Q: The target is a WbuC-family cupin fold metalloprotein from Bacteroidales.

Target sequence: MEFDKEFLGKLLEQAMENPRLRQNFDLRTSSADTSQRMLNALQPQTEVSIHRHEKTAETVICLVGKLEEIIYEEVNEYVHEATSCCDDVIRQKSFKEVSRQVLSPAEGKFGIQIPAGAWHTINVIEPSVIFEAKDGAYNEFGNTTDKK

Starting minibinder: QQNRNADGGLSPEMERLLQQHRRQNHRQEREFERLKRQYEQLMRQARRQGGMTPAQRRRERRLRRQLNQLVRENPSLVDV

Predicted structure:
Amino acid sequence: MEFDKEFLGKLLEQAMENPRLRQNFDLRTSSADTSQRMLNALQPQTEVSIHRHEKTAETVICLVGKLEEIIYEEVNEYVHEATSCCDDVIRQKSFKEVSRQVLSPAEGKFGIQIPAGAWHTINVIEPSVIFEAKDGAYNEFGNTTDKK
Amino acid sequence: QQNRNADGGLSPEMERLLQQHRRQNHRQEREFERLKRQYEQLMRQARRQGGMTPAQRRRERRLRRQLNQLVRENPSLVDV
Repeated sequence: MEFDKEFLGKLLEQAMENPRLRQNFDLRTSSADTSQRMLNALQPQTEVSIHRHEKTAETVICLVGKLEEIIYEEVNEYVHEATSCCDDVIRQKSFKEVSRQVLSPAEGKFGIQIPAGAWHTINVIEPSVIFEAKDGAYNEFGNTTDKK
Repeated sequence: QQNRNADGGLSPEMERLLQQHRRQNHRQEREFERLKRQYEQLMRQARRQGGMTPAQRRRERRLRRQLNQLVRENPSLVDV
């Protein structure tokens, strides 16, 4: 099976019709395959939460389109705001952007390695298809307490 | 003027494969969202009660196992 323009274009059409504005194509040989790898077609306005994979790095290669990979650092801020009603102590987790990398094959920017445990998300600028790979065996049933 | 018109598109076999994959993915997405809503409802109820009963803890375990099974079958159900 070849990942040519027609194939990737079809995935992008499916992504446009999906309420999530994305469409994966699983490249594993079975659900027991310990090498997580897929194509992910992404339309602008798709919503991706800030998330992390605690034990695995992730390789992302952009095959078509343009997007940003954004890496964050978790910051615990205590926001105390006593208004008219009560004296509240609010513990708030927030994220501070620490890097932002454009991926765009047309601009010669093809991929990024995201370190294990790094909080990250994407911002899709143009309809894009990416290849993603990470180690899946350790996280298959175990440490799935990632923040969504 | 579009490349799709000139190229004629994908082979019929590849079209069927992509459509089957899309249908399976969509079924998995719907089931994941259904279970996720049940899990979130259970968690909201537990927060209102200040904890979970033994029955609720068993249900939480079952829902988490089902959600994890779906993720194993389709990793794209969670953010990548």

A: Every structure and binding outcome here is a computed prediction, not a laboratory measurement.

Q: What is the verdict on S76Y with V80K in the binder?

A: Detrimental, by prediction, so the start remains the running best. In the binder's tail, Ser76 hydrogen-bonds to target Arg20 and Asn24; tyrosine loses those bonds and leans against target Asn24 and Met38. Lys80 only grazes the target, giving up valine's backbone bond to target His51. Either mutation could be responsible.

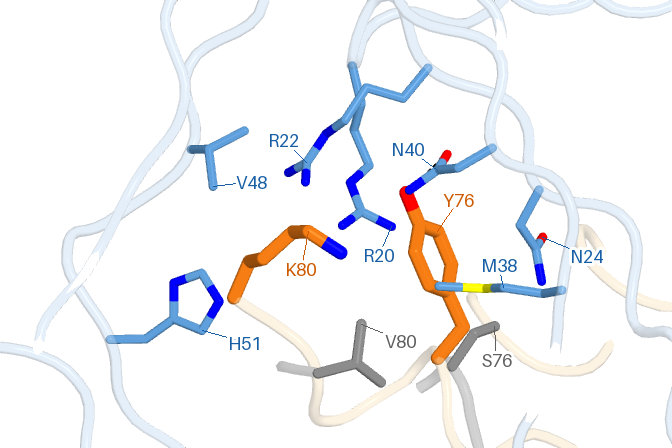
V80K and S76Y near target Arg20, Asn24, Met38 and His51, with the old binder laid onto the new pose, old side chains gray, new ones orange and target residues blue. The close-ups each come from a single predicted structure, whose polar contacts are dashed; the description keeps to bonds found in a majority of the models.

Q: Does the N3F, L18N, E29Q variant hold onto the target as well as before?

A: No, it is predicted to hold far less well, and no reliable pose emerges. Binder Asn3 has no lasting contact to lose, but Leu18, in the first helix, nestles against target Phe7, Lys10, Leu11 and Phe25, and Glu29 pairs with target Arg20. Removing both a greasy anchor and a charge pair plausibly explains it.

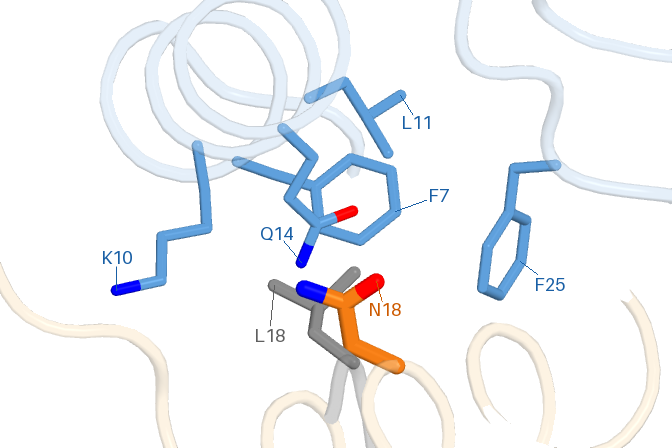
L18N with target Phe7, Lys10, Leu11 and Phe25.

Q: Is N68P with S76K bad news for binding?

A: Yes, predicted binding suffers badly, even though binder Lys76 gains a salt bridge to target Glu132 and Pro68 meets target Phe141. Proline may disrupt the binder's second helix, and lysine loses serine's hydrogen bond to target Asn24.

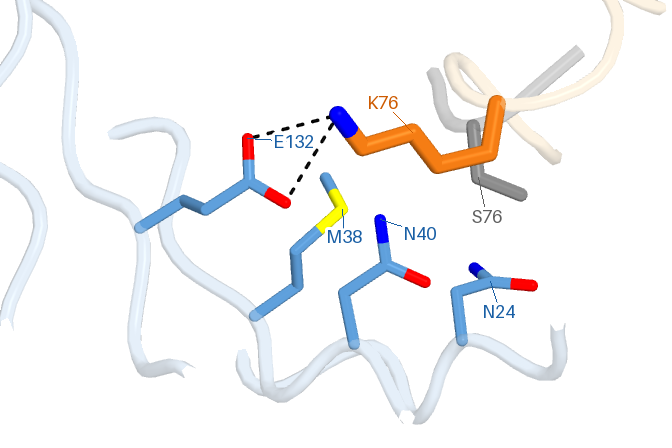
S76K with target Asn24, Met38 and Glu132.

Q: What is the verdict on E73R with L77I?

A: Detrimental in the model. Binder position 73 keeps its backbone bond to target Arg28, and position 77 still only brushes target Arg20. These contacts don't explain the decline.

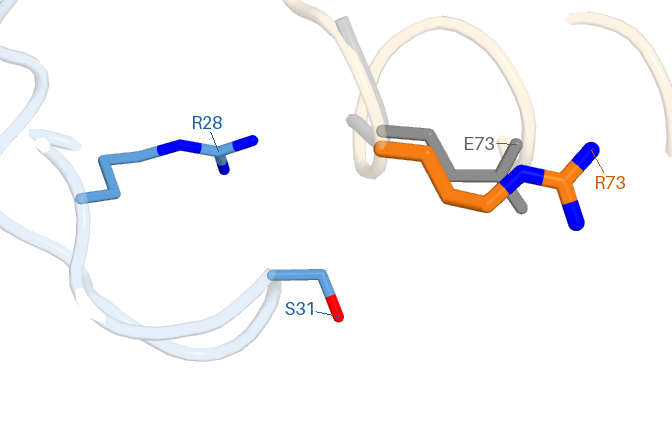
E73R with target Arg28 and Ser31.

Q: Does the R4M, E29K, V78L variant hold on as well?

A: No, its predicted hold is far weaker. Binder Leu78 finds new contact with target Asn139, Glu140 and Phe141, while position 4 stays marginal. Lys29, however, replaces a salt bridge to target Arg20 with a nearby like charge, making repulsion a likely contributor.

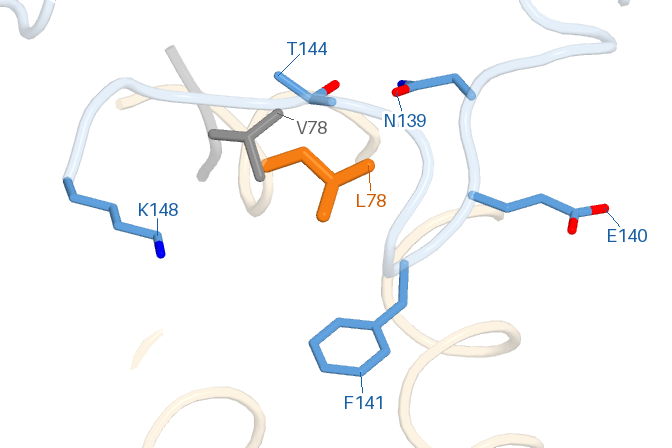
V78L with target Asn139, Glu140 and Phe141.

Q: Are R4Y, G8H and S76G together bad news?

A: No, predicted binding rises, and this becomes the running best. Binder Tyr4 and His8 have little or no target contact. Gly76 gives up serine's contacts with target Asn24 but keeps the backbone bond to target Arg20. Glycine's flexibility may help the tail settle, though this step doesn't isolate it.

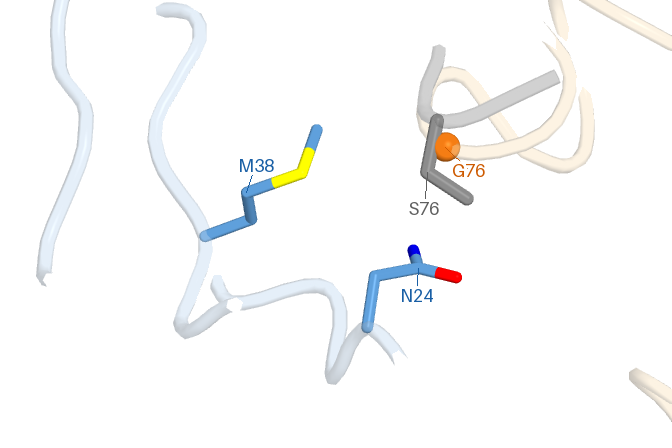
S76G with target Asn24 and Met38.

Q: What is the verdict on Q19E with V80P?

A: Beneficial, by prediction, and both are carried forward. Binder position 19 just skims target Gln14 either way. In the running best, Val80 touches target Met38 and bonds through its backbone to target His53; proline instead bonds to target His51 and rests against target Ile122. Its compact nonpolar ring may suit that spot.

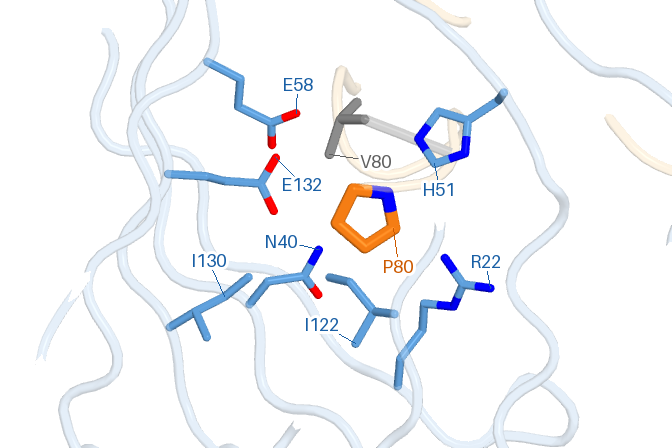
V80P with target His51, Ile122 and Glu132.

Q: Does the E29K, Y39L variant hold on as well?

A: No, it is expected to hold far less well. Binder Leu39 still touches target Phe141, as tyrosine does. Lys29 loses both the hydrogen bond to target Asn18 and the salt bridge to target Arg20, again putting positive charge beside positive charge.

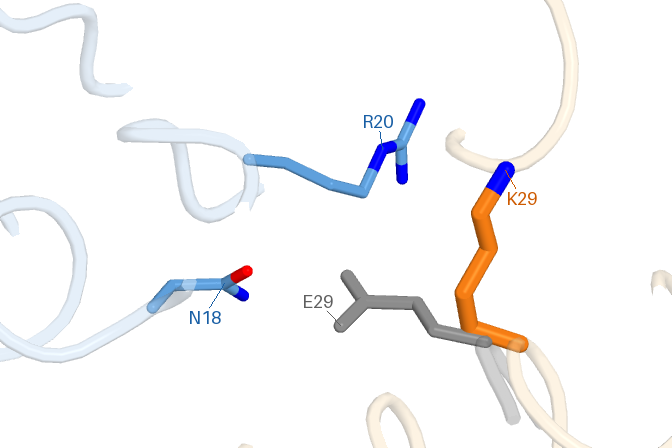
E29K with target Asn18 and Arg20.

Q: Is L18Y with D79K bad news?

A: Yes, computed binding falls steeply. Of leucine's partners, binder Tyr18 keeps only target Lys10, perhaps because its ring fits the patch poorly. Binder Asp79 forms a salt bridge with target Arg22 and hydrogen bonds with target Ser49 and His51. Lysine abandons these, pairing with target Glu132 but also approaching the positive target Lys134.

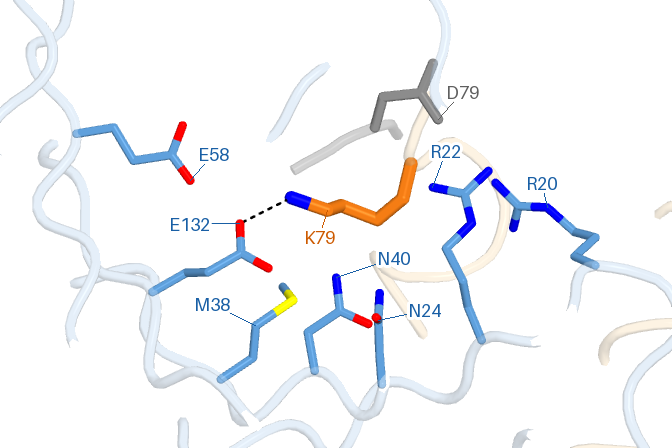
D79K with target Arg20, Arg22, Met38 and Glu132.

Q: What is the verdict on E15D, L67I and G76A?

A: Detrimental, as modelled. Binder positions 15 and 67 keep much the same contacts. Ala76 touches target Asn24 and Met38 but loses glycine's backbone bond to target Arg20, suggesting that even a methyl group can shift the tail.

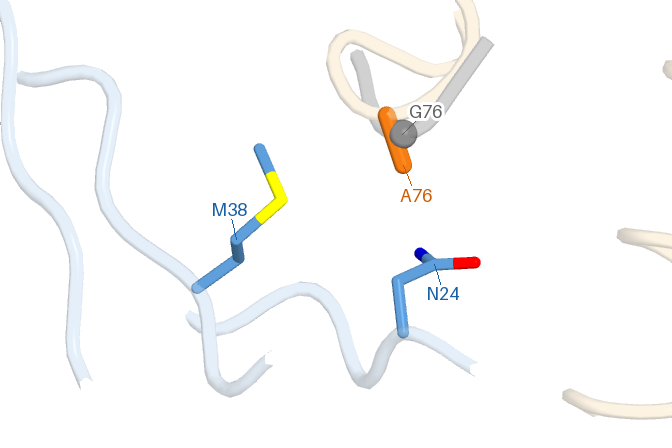
G76A with target Asn24 and Met38.

Q: Does the M14I, L77F variant hold on as well?

A: No, the predicted hold weakens. Binder Ile14 touches target Met1 and Phe7 just as methionine does, and Phe77 remains peripheral. Elsewhere, binder Asn25 and Asn68 lose hydrogen bonds to the target backbone, but the local contacts don't show why.

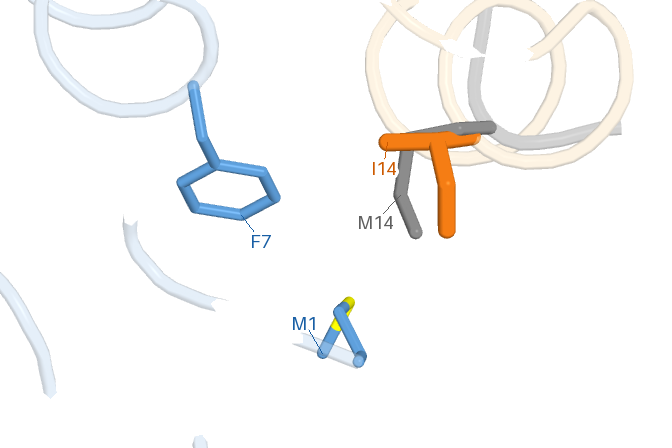
M14I with target Met1 and Phe7.

Q: Are D7Y, L10K and N68L bad news?

A: Yes, modelled binding suffers. Binder position 7 stays out of the interface. Binder Lys10 keeps target Glu6 but loses leucine's contact with target Phe7 and Lys10. Binder Leu68 still lies against the target's 139–141 loop, but its side chain cannot replace asparagine's hydrogen bonds to that backbone. Both losses may matter.

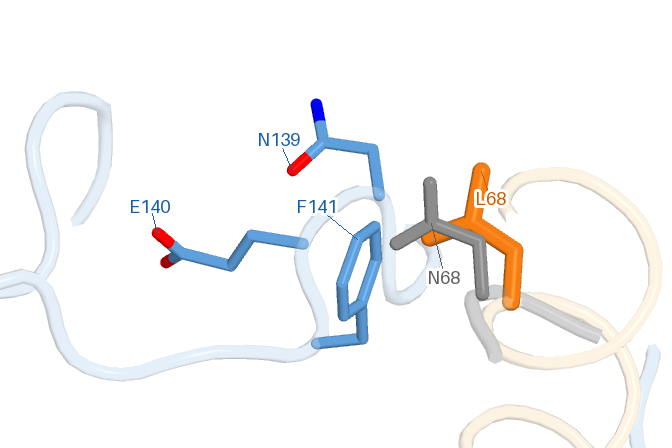
N68L with target Asn139, Glu140 and Phe141.

Q: What is the verdict on F32L with G76Y?

A: Strongly detrimental, by prediction. Binder Leu32 loses phenylalanine's contact with target Phe141, and binder Tyr39 loses that partner too. Tyr76 spreads over target Asn24, Asp26 and Met38 at the cost of the backbone bond to target Arg20, so its extra bulk may displace the tail.

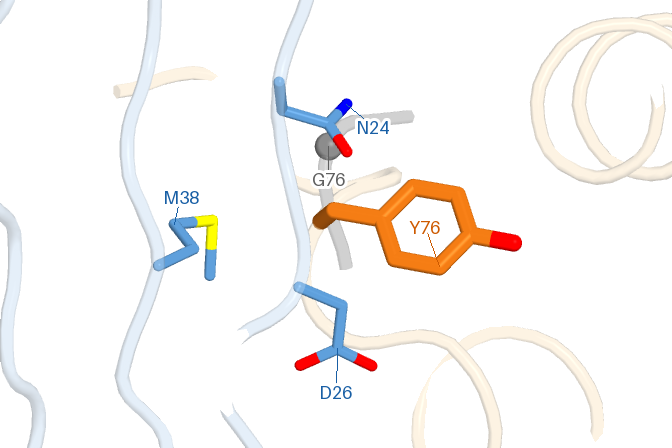
G76Y with target Asn24, Asp26 and Met38.

Q: Does the L18Y, G76H variant hold on as well?

A: No, it is predicted to be far worse, with no trustworthy pose from which to read new contacts. Plausibly, the rings disturb both binder Leu18's fit against target Phe7, Leu11 and Phe25 and binder Gly76's approach to target Arg20.

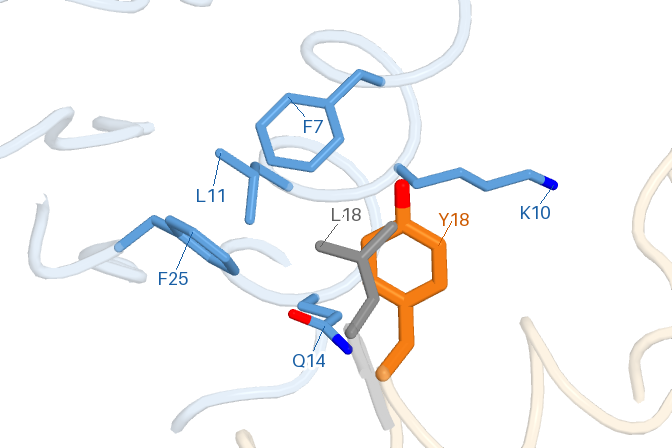
L18Y with target Phe7, Leu11 and Phe25.

Q: Is N3Q with H21N bad news?

A: No, predicted binding improves, giving a new running best. Binder position 3 stays clear of the target. Asn21, in the first helix, keeps histidine's contact with target Phe25 but hydrogen-bonds to the backbone of target Asn24 instead of Asp26. The smaller amide may fit this strand better, though it is never tried alone.

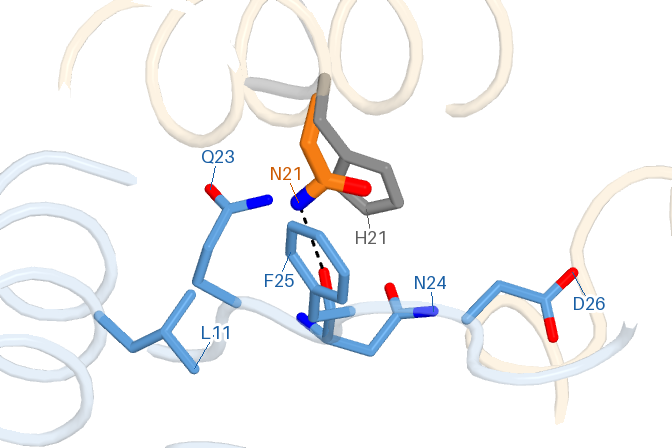
H21N with target Asn24, Phe25 and Asp26.

Q: What is the verdict on E29D with D79Y?

A: Detrimental in the model. Binder Asp29 keeps the salt bridge to target Arg20 but loses the hydrogen bond to target Asn18, perhaps for lack of reach. Tyr79 stays against target Val48, Ser49 and His51, yet forfeits the salt bridge to target Arg22 and part of aspartate's hydrogen bonding.

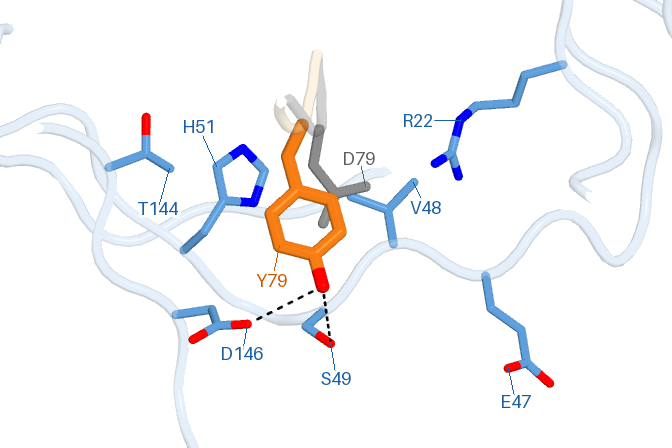
D79Y with target Arg22, Val48, Ser49 and His51.

Q: Does the M14Q, E19Q variant hold on as well?

A: Yes, about as well by prediction, so the running best stays unchanged. Binder Gln14 keeps target Phe7 and trades contact with target Met1 for hydrogen bonds to target Glu2 and Asp4, possibly an even exchange. Position 19 still only skims target Gln14.

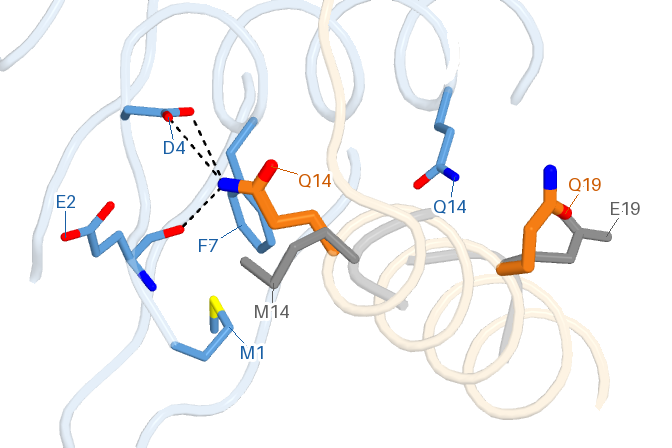
M14Q and E19Q with target Met1, Glu2, Asp4, Phe7 and Gln14.

Q: Is L10F with E29K bad news?

A: Yes, predicted binding drops. Binder Phe10 retains leucine's partners, target Glu6, Phe7 and Lys10. Binder Lys29 once more faces target Arg20 with a like charge, which is the likelier cause.

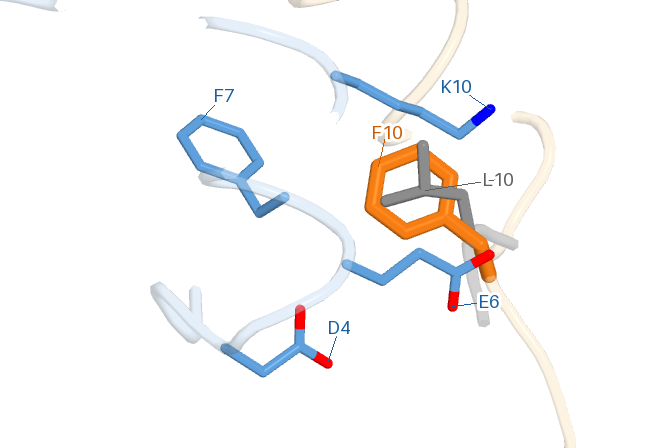
L10F with target Glu6, Phe7 and Lys10.

Q: Which design comes out best overall?

A: The one carrying N3Q, R4Y, G8H, Q19E, H21N, S76G and V80P. It is predicted to bind far better than the start, with a confidently modelled interface.

Its sequence: QQQYNADHGLSPEMERLLEQNRRQNHRQEREFERLKRQYEQLMRQARRQGGMTPAQRRRERRLRRQLNQLVRENPGLVDP

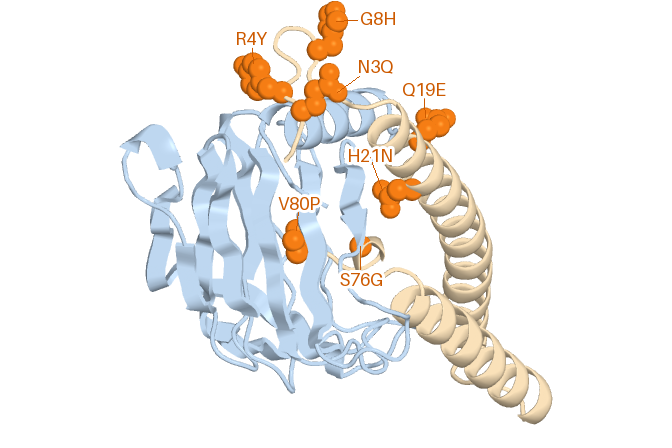
The final complex, with the target pale blue, the binder pale orange and side chains that differ from the start as orange spheres.

Q: What does this target want from a binder?

A: Since mutations always come in groups, the lessons for single positions are inferences. Along the binder's first helix and the loop before it, the predictions favor nonpolar residues at 10 and 18 against the patch around target Phe7, particularly leucine at 18. Position 14 appears to tolerate methionine or glutamine. Binder Asn21 and Asn25 supply hydrogen bonds to target Asn24, and glutamate at 29 has the charge and reach for target Arg20 and Asn18.

Around target Phe141, they favor keeping binder Phe32, Tyr39 and Leu67 for nonpolar contact, with Asn68 bonding to that loop's backbone. In the tail, they favor glycine at 76, aspartate at 79 for target Arg22, Ser49 and His51, and proline at 80 against target Leu42 and Ile122.

They disfavor lysine at binder positions 29 and 79, asparagine or tyrosine at 18, added bulk at 76 and proline within the second helix. New contacts alone are a poor guide, since several variants gain them while losing established ones and are predicted to bind less well.